Student: The target is UPF0102 protein CFX1CAM_1078, from Chloroflexota.

Target sequence: MTYQKRIGKIGEAIAAKHLASKGYQILDQNFTSRFGEIDLVALDKDCVAFVEVKTRTSVGFGHPEESITESKLEKLENTALLWLEAHPEAPDDWRIDVIAILLDHQDNLRELKHFVNTI

Starting antibody Fv: VH: EVQLVQSGAEVKKPGESLKISCKGSGYTFTSSSIGWVRQMPGKGLEWMGMIFLRNSKTYYSEKFKVQVTISADKSISTAYLQWSSLKASDTAMYYCARSDYSNTDPLQYWGQGTLVTVSS VL: DIVMTQTPLSLSVTPGQPASISCRSSQSLVSSNGITFLHWYLQKPGQSPQLLIYEASNRESGVPDRFSGSGSGTDFTLKISRVEAEDVGVYYCMQSRDGPITFGQGTKVEIK

Tutor: All structures and binding effects discussed here are predictions, not measurements.

Student: Numbering each chain sequentially, what does heavy N103Y do?

Tutor: Predicted binding is far weaker. In CDR-H3, heavy Asn103 rests against target Phe31 and shares a backbone hydrogen bond with target Arg34. The larger tyrosine may not fit, though the variant cannot be placed reliably. The starting design remains the current lead.

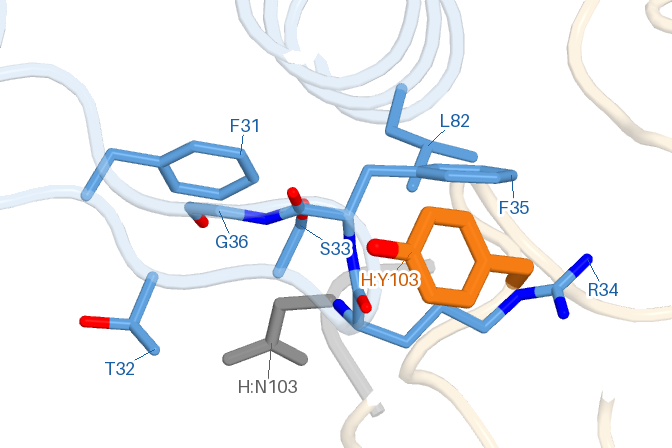
Heavy N103Y overlaid on the earlier pose, with the old side chain gray, the new one orange, and target residues, including Phe31 and Arg34, blue. Each close-up shows one of several predicted models, with close polar atoms joined by dashes; the text counts only contacts that most of the models share.

Student: What about heavy M50Q/N103S?

Tutor: The pair is expected to hurt badly. Heavy Met50 in CDR-H2 touches target Phe35, so both substitutions alter contacts with aromatic rings. With no trustworthy pose, neither can be singled out.

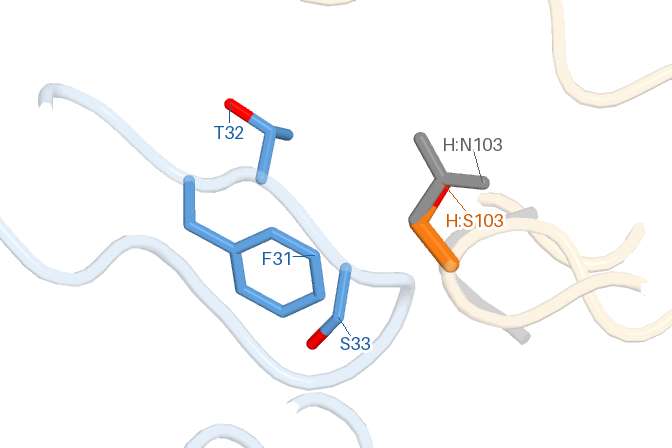
Heavy N103S near target Phe31, Thr32 and Ser33.

Student: And heavy F52I?

Tutor: It is predicted to bind far worse. Heavy Phe52 in CDR-H2 nestles among target Phe35, Asn78, Leu81 and Leu82. Isoleucine probably cannot cover this largely hydrophobic patch as a ring does, although its placement is uncertain.

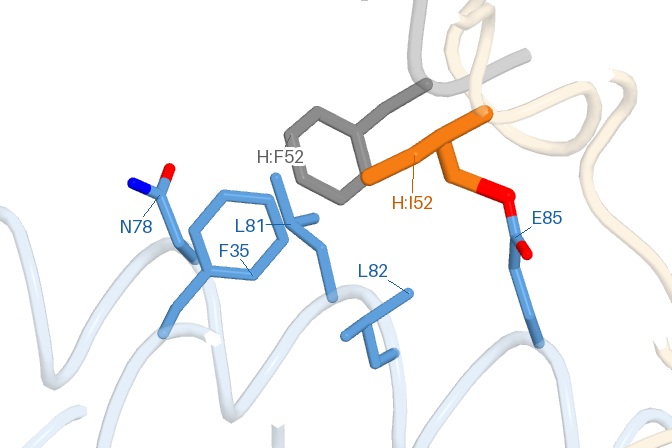
Heavy F52I with target Phe35, Asn78, Leu81 and Leu82.

Student: How does heavy D105E fare?

Tutor: Predicted binding is stronger, making this the current lead. The CDR-H3 residue keeps its salt bridge to target Arg34 and now touches target Leu82, plausibly because glutamate is a carbon longer. Contacts also shift elsewhere: heavy Trp47 meets target Arg34 and heavy Ser33 adds a hydrogen bond to target Glu85, while heavy Met50 loses its packing against target Phe35.

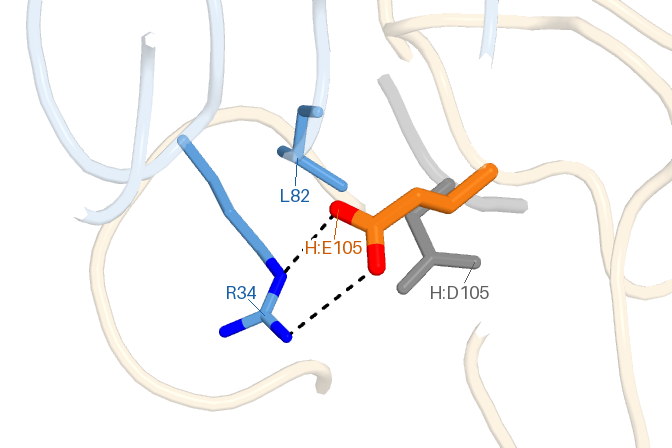
Heavy D105E with target Arg34 and Leu82.

Student: What happens with heavy S33K/light G99D?

Tutor: The predicted effect is strongly negative, despite new salt bridges from heavy Lys33 in CDR-H1 to target Glu85 and from light Asp99 in CDR-L3 to target Arg34. The backbone hydrogen bonds between light Gly99 and target Arg34 disappear. That loss, or crowding by the lysine, may outweigh the paired charges.

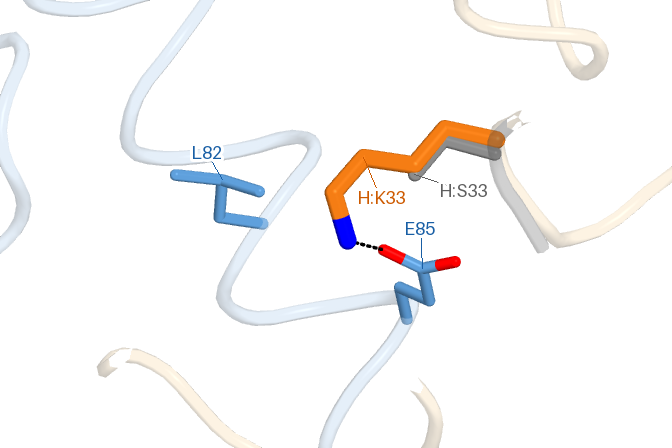
Heavy S33K with target Leu82 and Glu85.

Student: And heavy S31G/light D98S?

Tutor: Predicted binding is about the same, so the current lead stays. Before and after, heavy position 31 only grazes target Glu85, as light position 98 does target Arg34.

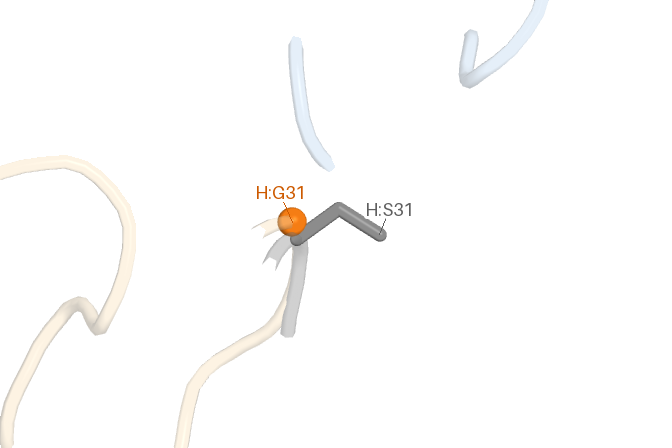
Heavy S31G, with no target residue near enough to draw.

Student: What does heavy R54K/Y59F do?

Tutor: It is expected to hurt, though the CDR-H2 contacts do not show why. Heavy Lys54 retains the packing against target Leu81 and Leu84 and the salt bridge to target Asp92. Heavy Phe59 lacks tyrosine's hydroxyl but still lies against target Arg34 and Phe35.

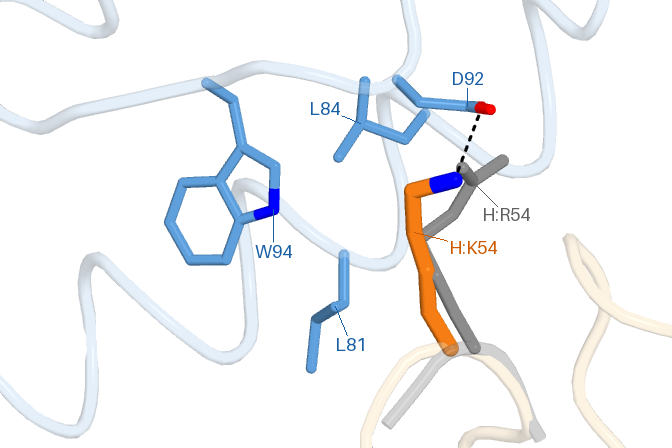
Heavy R54K with target Leu81, Leu84, Asp92 and Trp94.

Student: How about heavy E105N?

Tutor: Predicted binding is weaker. The shorter, neutral asparagine gives up the salt bridge to target Arg34 and the contact with target Leu82, suggesting that charge and reach matter here.

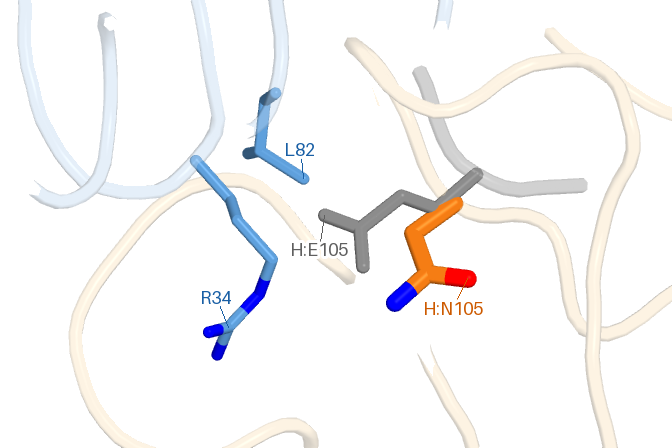
Heavy E105N with target Arg34 and Leu82.

Student: And heavy E105G?

Tutor: This variant is also predicted to bind worse. Glycine makes no lasting target contact, and heavy Trp47 loses its contact with target Arg34, as it does in the asparagine variant. Glutamate may help hold that arginine against the framework ring.

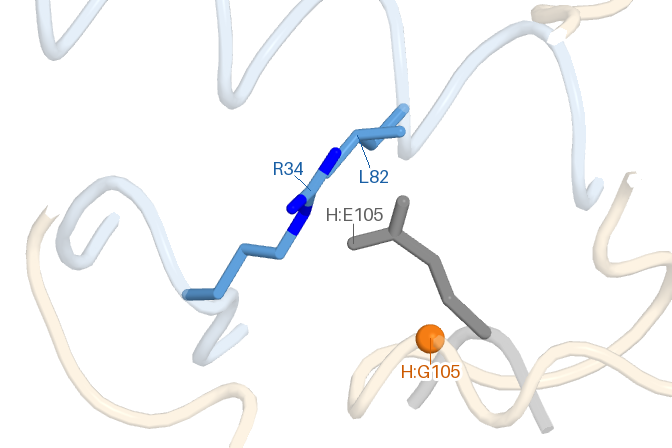
Heavy E105G with target Arg34 and Leu82.

Student: What comes of light D98I?

Tutor: The predicted effect is negative. Either residue only brushes target Arg34, so the contacts offer no explanation. Since serine is tolerated in the earlier pair, this CDR-L3 position may prefer something small and polar.

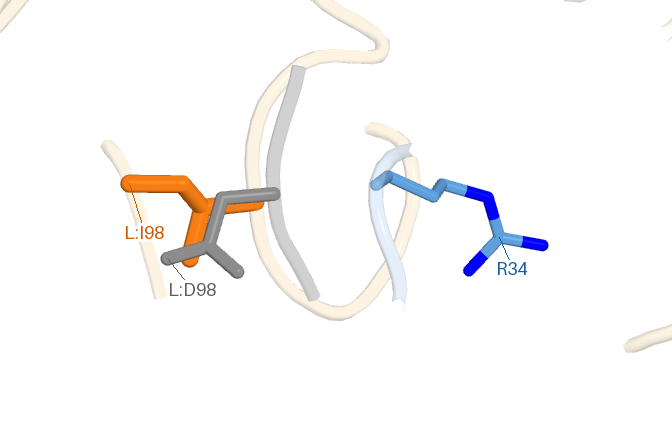
Light D98I with target Arg34.

Student: What about heavy R54G?

Tutor: It is expected to hurt. Heavy Arg54 lies against target Leu81 and Leu84 and pairs its charge with target Asp92. Glycine does neither, which probably accounts for the decline.

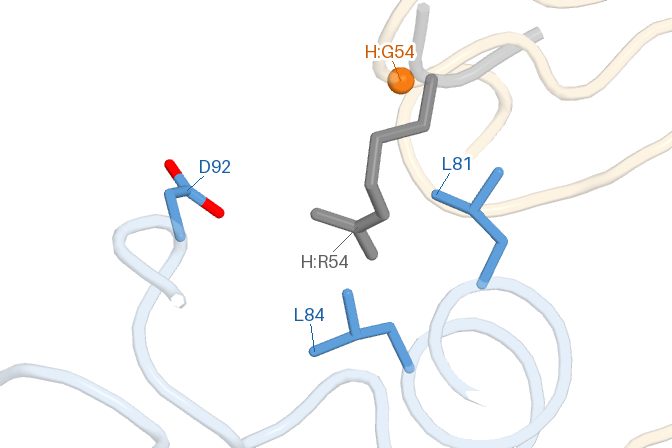
Heavy R54G with target Leu81, Leu84 and Asp92.

Student: And light R97H/I101L?

Tutor: Predicted binding is weaker, with little in the contacts to explain it. In CDR-L3, light Arg97 skims target Thr32, Ser33 and Arg34, while histidine skims only the last. Light position 101 sits against target Arg34 either way. Either substitution could be responsible.

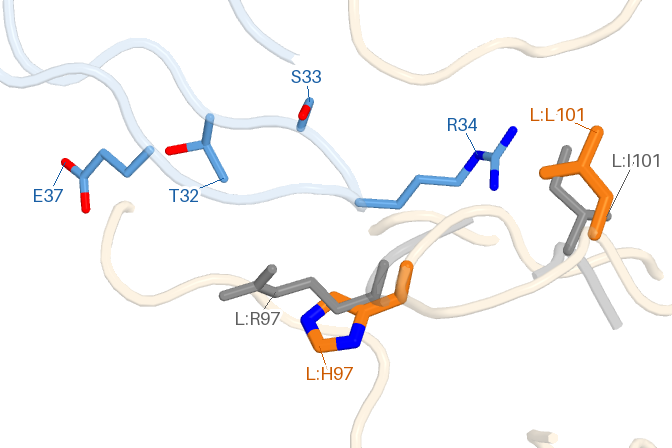
Light R97H/I101L with target Thr32, Ser33, Arg34 and Glu37.

Student: What does heavy R54K do alone?

Tutor: The predicted effect is roughly neutral, and the current lead keeps arginine. Lysine preserves the contacts with target Leu84 and Asp92, so either long, positive side chain seems adequate. This points to heavy Y59F, alone or in combination, as the problem in the earlier pair.

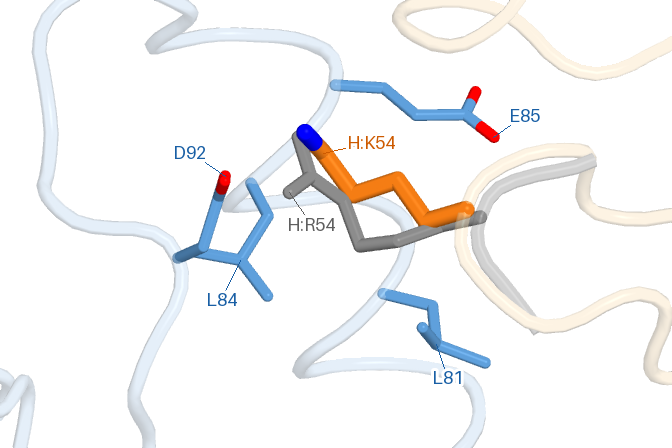
Heavy R54K with target Leu81, Leu84, Glu85 and Asp92.

Student: How does heavy S102R/light F37W fare?

Tutor: It is predicted to bind better, and both substitutions enter the current lead. In CDR-L1, light Trp37 covers target Thr32 and Ser33, where phenylalanine covers only Thr32, although light Ser31 and Asn33 lose contacts. Heavy Ser102 grazes target Ala86, while the arginine finds no stable partner. The larger ring may contribute, but phenylalanine also reaches target Ser33 in several unimproved variants, and neither substitution appears alone.

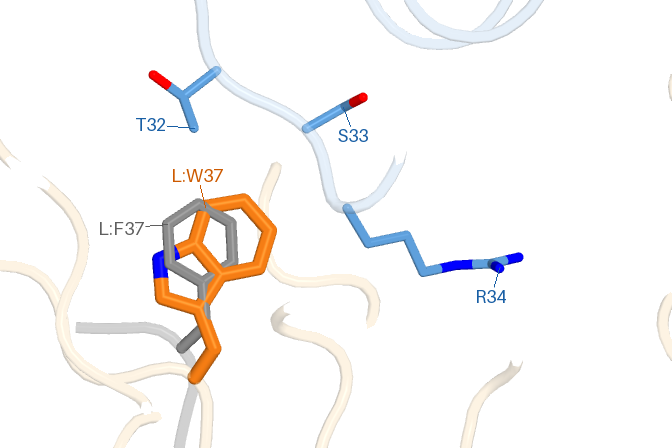
Light F37W with target Thr32, Ser33 and Arg34.

Student: What about heavy M50Y/light W37N?

Tutor: Predicted binding is far weaker, and no dependable pose emerges. Asparagine removes the ring lying over target Thr32 and Ser33, while tyrosine might crowd target Arg34 and Phe35, which heavy Met50 only brushes. Their effects cannot be separated.

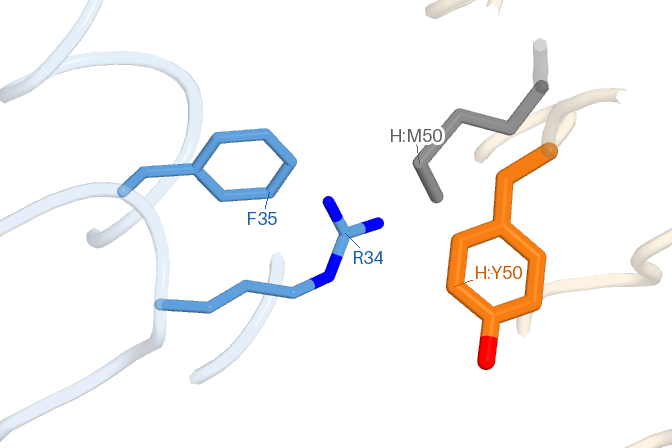
Heavy M50Y with target Arg34 and Phe35.

Student: And heavy Y101G?

Tutor: It is expected to help, and this variant becomes the current lead. The contacts do not explain it: both residues scarcely reach target Glu85 and Ala86, and hydrogen bonds from heavy Asn55 to target Glu77 and light Ser32 to target Glu37 are lost. Perhaps glycine lets CDR-H3 settle more easily.

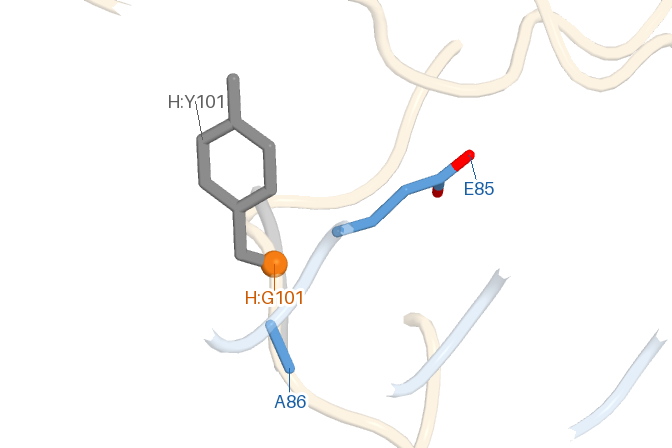
Heavy Y101G with target Glu85 and Ala86.

Student: What does heavy T30S do?

Tutor: Predicted binding is essentially unchanged, so threonine stays. Neither residue at this CDR-H1 position makes sustained contact with the target.

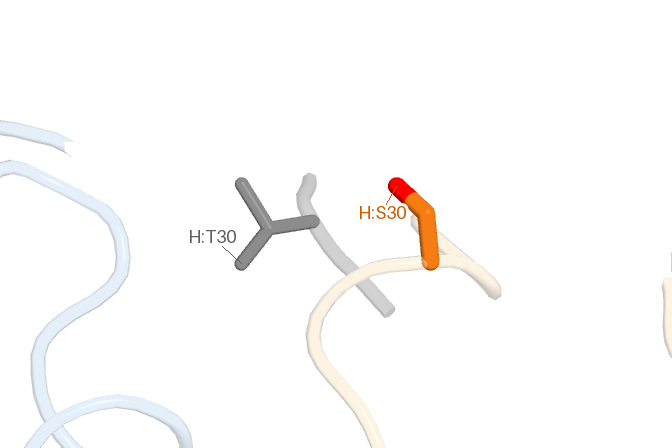
Heavy T30S, with the earlier binder overlaid on the new pose and no target residue near enough to draw.

Student: Which design is best overall?

Tutor: The one carrying heavy Y101G/S102R/D105E and light F37W. It is predicted to bind far better than the start, with a confidently modelled interface.

Its sequence: VH: EVQLVQSGAEVKKPGESLKISCKGSGYTFTSSSIGWVRQMPGKGLEWMGMIFLRNSKTYYSEKFKVQVTISADKSISTAYLQWSSLKASDTAMYYCARSDGRNTEPLQYWGQGTLVTVSS VL: DIVMTQTPLSLSVTPGQPASISCRSSQSLVSSNGITWLHWYLQKPGQSPQLLIYEASNRESGVPDRFSGSGSGTDFTLKISRVEAEDVGVYYCMQSRDGPITFGQGTKVEIK

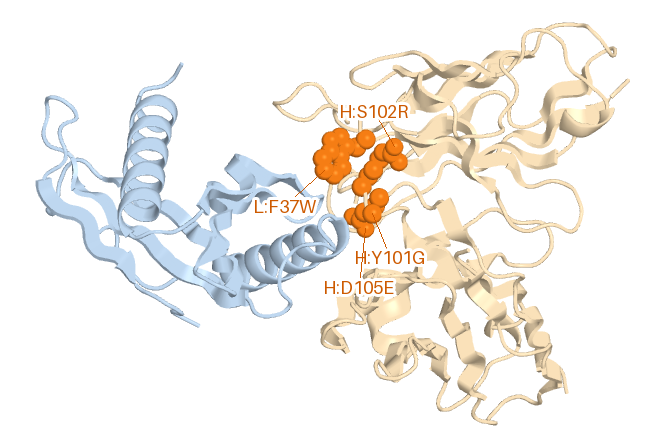
The whole final complex, with the target pale blue, the binder pale orange and side chains that differ from the start as orange spheres.

Student: So what does this target want from a binder?

Tutor: The predictions favor surrounding the target's loop residue Arg34 with a long acidic side chain at heavy 105, hydrophobic packing from heavy Trp47 and light Ile101, and backbone hydrogen bonds from light Gly99.

Along the target's helix, they favor an aromatic ring at heavy 52 and a long, positive residue at heavy 54 that also reaches target Asp92. Heavy Ser33 hydrogen bonds to target Glu85, and heavy Lys57 pairs with target Glu74. Across target residues 31 to 35, the favored design uses heavy Asn103, light Trp37 and heavy Tyr59, though evidence for the latter two comes from paired substitutions. At the edge, glycine is preferred to tyrosine at heavy 101.

The predictions argue against tyrosine at heavy 103, isoleucine at heavy 52 or light 98, and short, neutral residues at heavy 54 or 105. They also caution against adding salt bridges where the price is existing backbone hydrogen bonds.